Client: The target is a FecR family protein from Pedobacter aquatilis: ITDTKQTDNTKINTLTTANGETAKVILPDGTKVWLNAASSISYPSSFAAAPRREVRLSGEAYFEAAHDNKHPFVVSSANQTVTVLGTQFDISAYHDDNTTKTTLLEGTVQVKTSLSQNSKTSRNAATLNTNPENSLTLNPGQQSSLTPAGILSAKEVKPELFIDWKEGYFAFDKEPLGSIMKRVGRWYDVEFIFDDPTIKEERFYGTLSRFDNLNKMLNAISKGSEVNFKIEGKVIRISR

The starting binder is: HRKMEKVTLILQIMQEEVEDKKEELKERFGVRDDQFIVIEEDDGTAFLIARFERPEGDAKGQPMPSAREILKDFRAARQ

The predicted pose of the binder on its target:
């Protein structure tokens, strides 16, 4: 039997979640993916013809990648790629966020960026695992962050903070209100507009249930931050 | 003087836990009684809100409660 024929019977599947929606999918290799609200994942119908298991992500997903040392699992999102052999990790890559974050729960992850020419911090970061391509290797409990300017860095985190959405809550650890309200807005299908952008910088600690109605959550935030909410359909204005 | 760090803490807990948690926060972070806001809900839960300031790098400062600690308290109270 000869392998002379070209076969490309691979179709690209795309799964998209709306605001207020989550999904779970099992990829052709057995990899499990949980997709957060306002997210999209594209993957081939089969990985059999490819040397790597490549998928594309917009938004946020949690992965339990099937173990395969011979065929790396690769997630492309925004201006980064994440390569694993069999790990548990989260990627948050929303277009309206300032940073793309990769959080490693178990295994080892390599993160690379196509923006390496703009990363000046990587040249000075003696404790970061970087090279000329601006890449990092993460160990469990570490998180990478890629800025729009192309700065790729890593830090120690509590990984469970970054899969809070999968566990039914919003968790905040010194998180700016602007970031909080983006996450809340995606889940409740509302848009928050700040009358004064300095309000976005107020930082919060704590937790809120994703299962409360929106009005309960907004009342608590209002008391904690001395802001007012004006509900206009799906648009909510925030003022002092 | 040092730059002050503003802290806004929002905890969703059971109403029965509110007074004990307030005392814990007073001991850990020096929160004053007038810096708490409590919002009680019809389902037996409450929001405990604390807004206070501390010096950044304060020697008596302690790490803020992690989401894991808060979540465990919330789930245990709902059992």

Consultant: Every structure and outcome here comes from computational prediction, with nothing measured in an assay.

Client: Characterise the effect of these binder edits: serine in place of Thr8, valine in place of Leu11, methionine in place of Gln12 and glutamine in place of Phe47.

Consultant: Unfavourable: predicted binding suffers. Phe47 rests against the target's Leu208, Lys216 and Ala220, which glutamine only grazes. Met12 loses hydrogen bonds to target Ser209 and Asp212. Either loss could outweigh Ser8's new hydrogen bond to target Gly224.

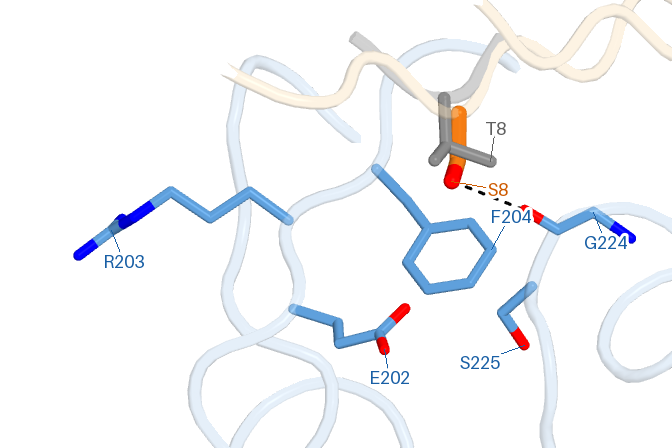
Serine in place of Thr8, with the old side chain gray, the new one orange, and target residues including Phe204 and Gly224 blue. In every panel, a dashed line is a polar contact in that particular model; the text goes by what most predictions agree on, which may be fewer bonds.

Client: Is binding lower or higher with methionine in place of Ile10, lysine in place of Arg68 and threonine in place of Arg75?

Consultant: Neither; it's predicted to be essentially the same, so the starting design remains the incumbent. Met10 keeps the backbone hydrogen bonds to target Tyr205 and Thr207. The arginines' contacts with target Glu160 and Glu167 disappear, suggesting that they are dispensable here.

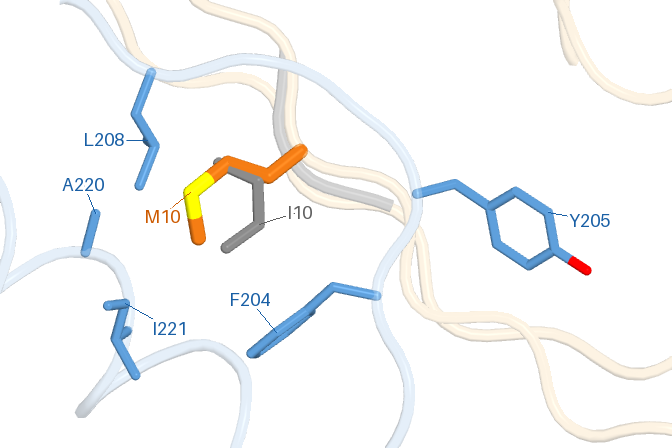
Methionine in place of Ile10, with target Phe204, Leu208, Ala220 and Ile221.

Client: Assume methionine in place of Ile10, alanine in place of Asp43 and glycine in place of Phe47. Is binding predicted to drop?

Consultant: Yes, it's predicted to drop. Glycine has no side chain to cover target Leu208 and Ala220. Asp43's salt bridge to target Lys216 also goes, though the binder's Asp42 takes it over. That makes the missing ring the likeliest cause.

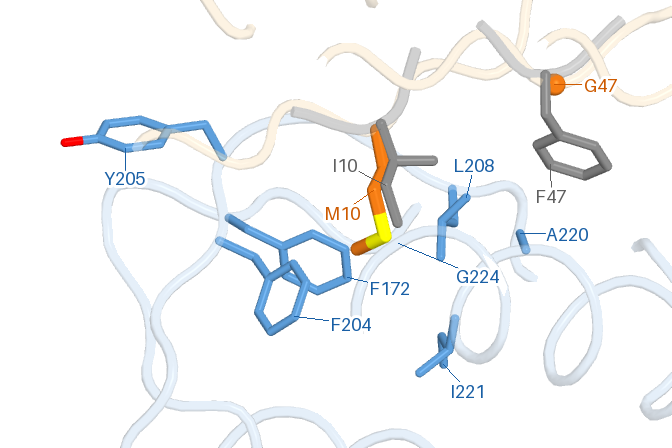
Methionine in place of Ile10 and glycine in place of Phe47, with target Phe204, Leu208 and Ala220.

Client: What is the expected outcome of threonine in place of Ile10, serine in place of Ile49, methionine in place of Ile70 and lysine in place of Leu71?

Consultant: Probably unchanged binding. Hydrophobic contact with target Phe204, Ala220, Ile221 and Tyr169 dwindles, but Thr10 preserves the backbone pairing. New contacts, including a hydrogen bond from binder Arg54 to target Tyr205, may compensate.

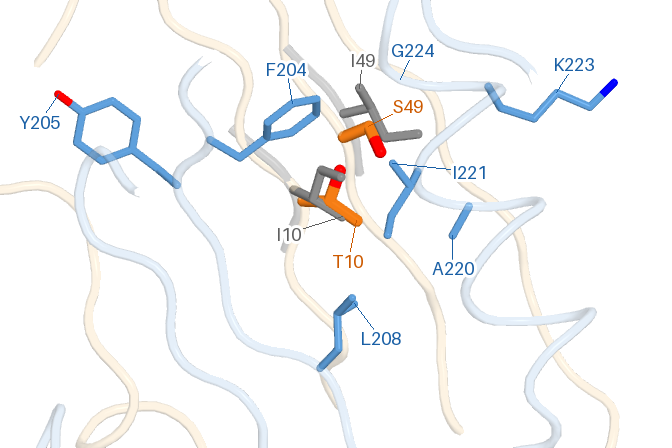
Threonine in place of Ile10 and serine in place of Ile49, with target Phe204, Ala220 and Ile221.

Client: Characterise arginine in place of Glu5, glutamate in place of Ile37 and valine in place of Ala50.

Consultant: Unfavourable: modelled binding suffers. Glu5, on the first strand, forms a salt bridge with target Lys174, and reversing its charge removes that pairing, plausibly explaining the decline. Glu37 still lies against target Lys223, while position 50 makes no lasting target contact.

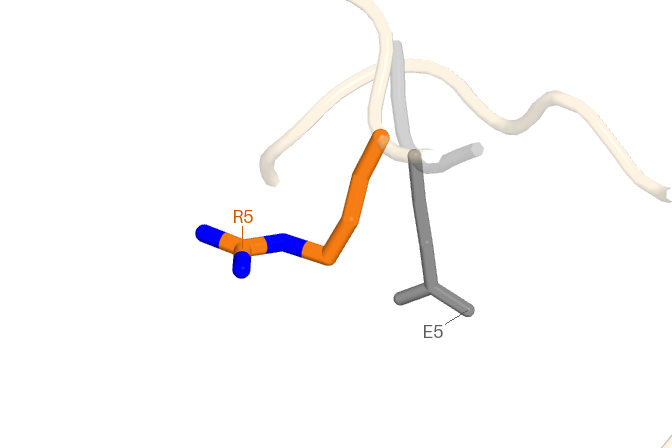
Arginine in place of Glu5, with the old binder laid onto the new pose and no target residue close enough to draw.

Client: Is binding lower or higher with tyrosine in place of Ile37, histidine in place of Arg51, arginine in place of Ser66 and phenylalanine in place of Arg75?

Consultant: Lower, by prediction. Arg66, on the second helix, brings positive charge close to target Lys158 and may repel it. Contacts with target Lys223, Glu226 and Glu167 also fade at the other edited positions, so the cause could be shared.

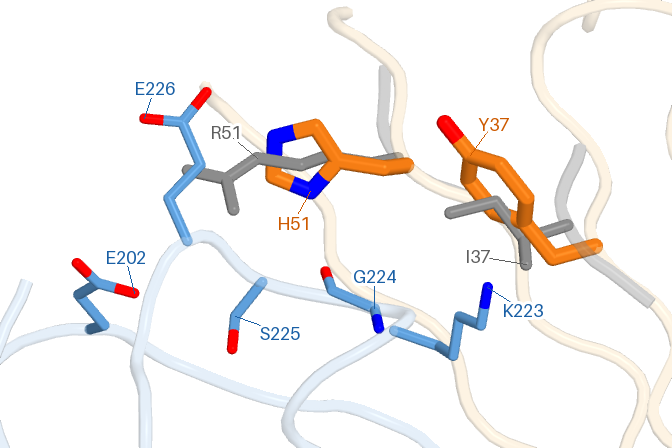
Histidine in place of Arg51 and tyrosine in place of Ile37, with target Lys223, Gly224 and Glu226.

Client: Assume valine in place of Ile39, isoleucine in place of Glu56 and isoleucine in place of Arg75. Does binding drop?

Consultant: No, it's predicted to stay level. The shorter Val39, on the second strand, loses target Asn219 but still reaches Lys223. Once more, a variant gives up the salt bridge to target Glu167 without evident cost.

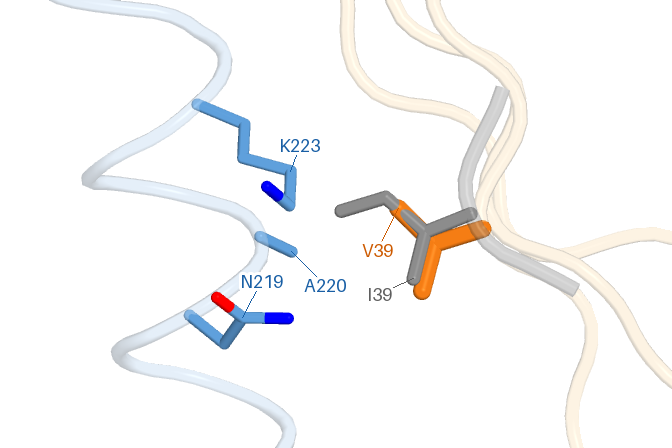
Valine in place of Ile39, with target Asn219, Ala220 and Lys223.

Client: What is expected from asparagine in place of Thr8, leucine in place of Glu41, asparagine in place of Ile49 and leucine in place of Ile70?

Consultant: Probably diminished binding. Leu41 loses glutamate's contact with target Lys216, and Leu70 no longer meets target Thr207. Both asparagines gain hydrogen bonds, but these may not repay the cost of taking polar groups out of water.

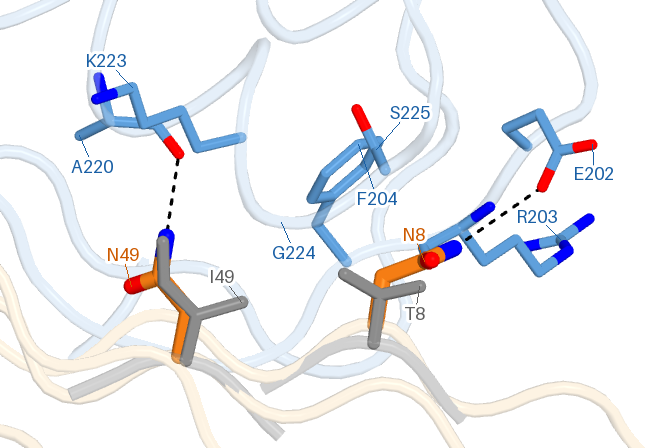
Asparagine in place of both Thr8 and Ile49, with target Glu202, Arg203 and Ala220.

Client: Characterise leucine in place of Met14, glutamate in place of Ile37, leucine in place of Met64 and aspartate in place of Pro65.

Consultant: Favourable: predicted binding improves, and this variant becomes the incumbent. Glu37 forms a salt bridge with target Lys223, although it also appeared in an earlier losing variant. Leu64 only brushes target Tyr205, where methionine sat snugly, and Leu14 and Asp65 make no stable target contact. The binder also shifts, so no single edit earns the credit.

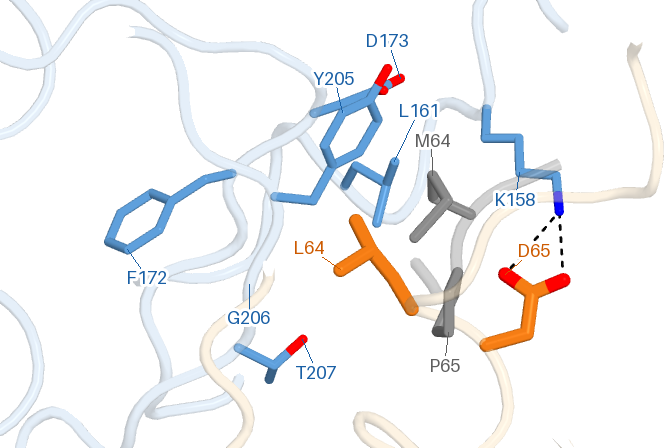
Leucine in place of Met64 and aspartate in place of Pro65, with target Lys158, Asp173 and Tyr205 and the old binder laid onto the new pose.

Client: Is binding lower or higher with glutamate in place of Gln15, asparagine in place of Gln62 and methionine in place of Leu64?

Consultant: Higher, as modelled, and all three edits carry forward. The restored methionine reaches from its loop to target Leu161, Phe172, Asp173, Tyr205 and Gly206; its flexible chain may fit better than branched leucine. Asn62 adds a hydrogen bond to target Asp173, while Glu15 stays off the interface.

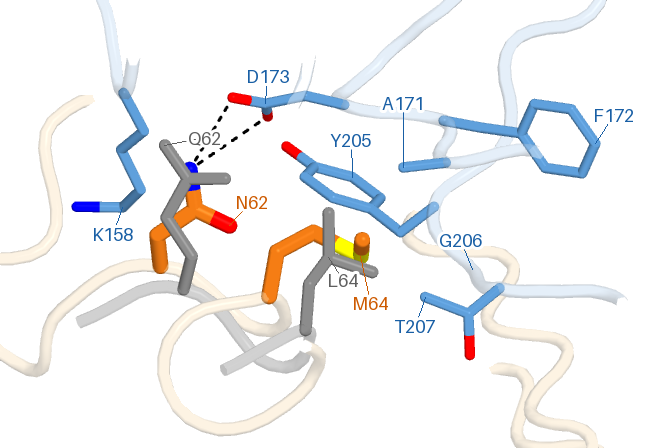
Methionine in place of Leu64 and asparagine in place of Gln62, with target Phe172, Asp173 and Tyr205.

Client: Assume leucine in place of Val7, methionine in place of Ile10 and phenylalanine in place of Gln12. Does binding drop?

Consultant: Yes, it's predicted to drop. Leu7 keeps contact with target Tyr205, and Met10 remains among hydrophobic neighbours. Phenylalanine, however, cannot reproduce glutamine's side-chain hydrogen bonds to target Ser209 and Asp212, which seems the likeliest reason.

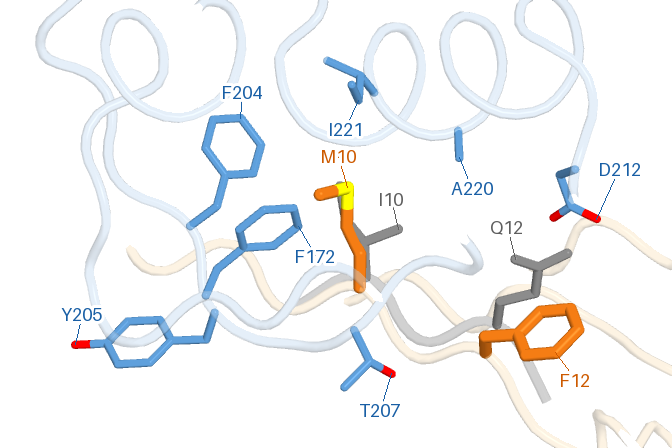
Methionine in place of Ile10 and phenylalanine in place of Gln12, with target Phe204, Thr207 and Asp212.

Client: What is expected from histidine in place of Leu11, glutamate in place of Asn62 and methionine in place of Leu71?

Consultant: Probably improved binding, making this the incumbent. Leu11 simply lay against target Gly206, whereas histidine also hydrogen-bonds to the backbone and side chain of target Thr207. That may outweigh position 62's lost bond to target Asp173. Met71 retains leucine's contacts with target Tyr169 and Thr207.

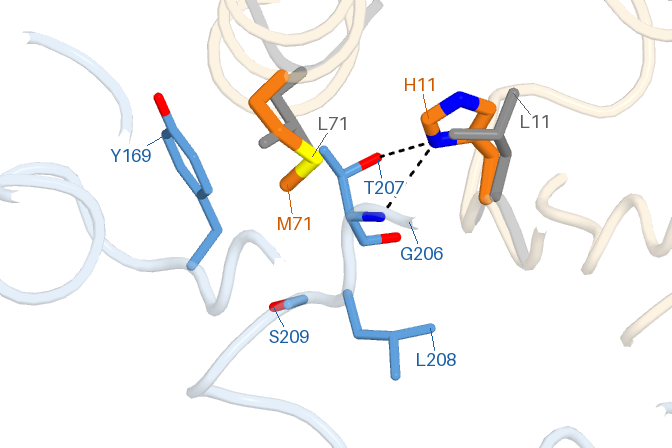
Methionine in place of Leu71 and histidine in place of Leu11, with target Tyr169, Gly206 and Thr207.

Client: Characterise leucine in place of His11, lysine in place of Arg51, valine in place of Ala67 and phenylalanine in place of Ile70.

Consultant: Unfavourable: computed binding suffers. Returning to leucine removes histidine's bonds to target Thr207, consistent with their being useful. The pose also shifts, and binder Glu5 loses contact with target Tyr205. A new salt bridge from Lys51 to target Glu226 apparently cannot compensate.

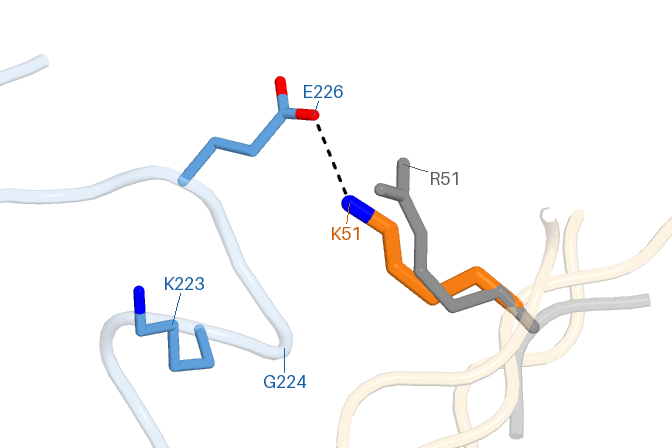
Lysine in place of Arg51, with target Lys223, Gly224 and Glu226.

Client: Is binding lower or higher with tyrosine in place of Ile10, glutamine in place of Ile49 and tyrosine in place of Arg54?

Consultant: Far lower, by prediction. The variant cannot be placed reliably on the target, so its contacts offer no explanation. In the incumbent, Ile10 nestles among target Phe204, Ala220 and Ile221. Tyrosine may be too bulky for a site that has tolerated methionine and threonine.

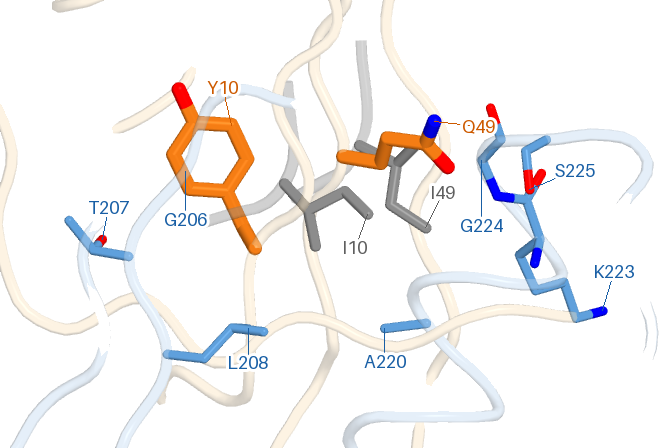
Tyrosine in place of Ile10 and glutamine in place of Ile49, laid onto the incumbent's pose, with target Leu208, Ala220 and Lys223.

Client: Assume leucine in place of Glu5, glutamine in place of Glu41, tyrosine in place of Phe47 and glutamine in place of Arg51. Does binding drop?

Consultant: Yes, it's predicted to drop sharply. The glutamates' salt bridges to target Lys174 and Lys216 both vanish, and binder Met64 loses several neighbours. Tyr47 keeps the ring's contacts and adds a hydrogen bond to target Asp212, so lost charge pairing looks the stronger suspect.

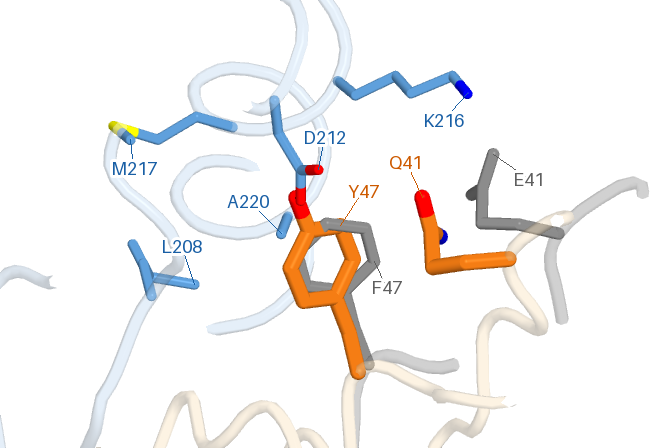
Tyrosine in place of Phe47 and glutamine in place of Glu41, with target Leu208, Asp212 and Lys216.

Client: What is expected from phenylalanine in place of Pro63, leucine in place of Asp65 and isoleucine in place of Ala67?

Consultant: Probably diminished binding. In the incumbent, Asp65 forms a salt bridge with target Lys158, which leucine can touch but cannot match in charge. Phe63 keeps proline's contact with target Tyr205, but binder His11 loses a hydrogen bond to target Thr207. Both losses may contribute.

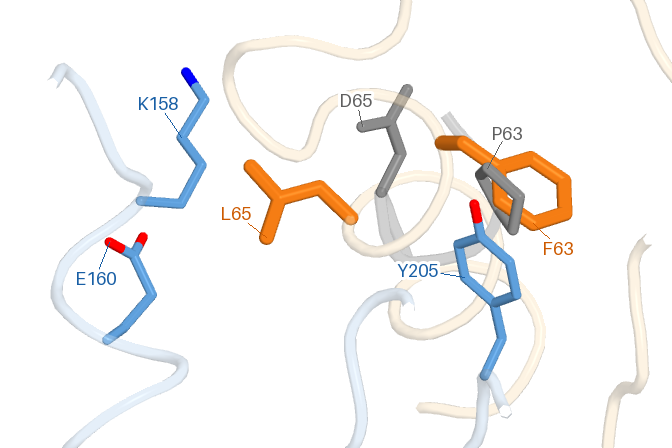
Leucine in place of Asp65 and phenylalanine in place of Pro63, with target Lys158, Glu160 and Tyr205.

Client: Characterise leucine in place of Asp43, phenylalanine in place of Arg51 and valine in place of Arg68.

Consultant: Neutral: predicted binding is essentially unaltered, and the incumbent stays. Asp43 pairs with target Lys216 but also sits near the target's negative Asp212, so losing attraction and repulsion together may balance out. Val68 still meets target Glu160, while Phe51 only skims target Gly224.

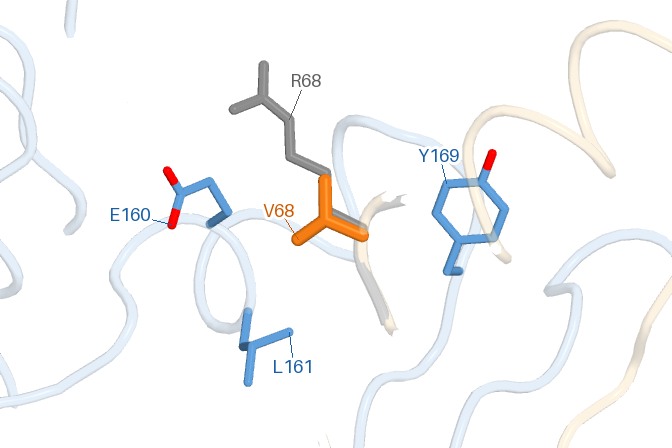
Valine in place of Arg68, with target Glu160, Leu161 and Tyr169.

Client: Which design is best overall?

Consultant: The incumbent, predicted to bind far better than the start, with a confidently modelled interface: HRKMEKVTLIHQILEEEVEDKKEELKERFGVRDDQFEVIEEDDGTAFLIARFERPEGDAKGEPMDSAREIMKDFRAARQ

It carries His11, Leu14, Glu15, Glu37, Glu62, Asp65 and Met71, with the original Met64 restored.

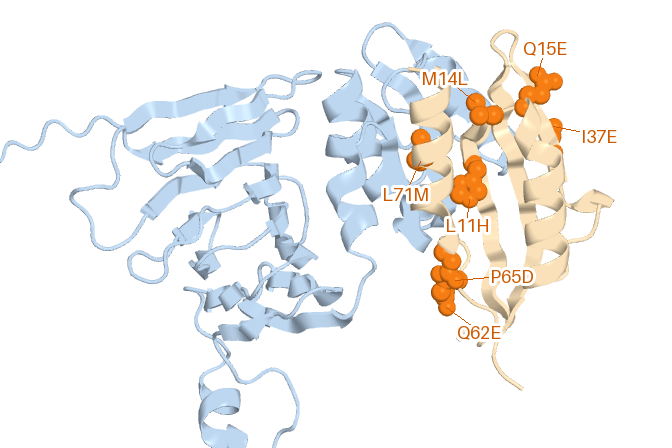
The final complex, with the target pale blue, the binder pale orange and side chains that differ from the start as orange spheres.

Client: What does this target want from a binder?

Consultant: The predictions favour a first strand whose backbone pairs with target Tyr205 and Thr207. Because edits come in groups, side-chain preferences are inferences: a moderately sized residue such as isoleucine at binder position 10, and hydrogen-bonding histidine and glutamine at 11 and 12. They also favour an aromatic ring at 47, over target Leu208 and Ala220, and methionine at 64, beside target Phe172 and Tyr205. Around these, acidic residues at binder positions 5, 41 and 65 pair with target Lys174, Lys216 and Lys158, respectively.

Binder positions 43, 68 and 75 appear more forgiving. The predictions argue against removing the ring at 47, making 12 hydrophobic, crowding 10 with tyrosine, placing positive charge near the target's lysines, or giving up the acids at 5, 41 and 65.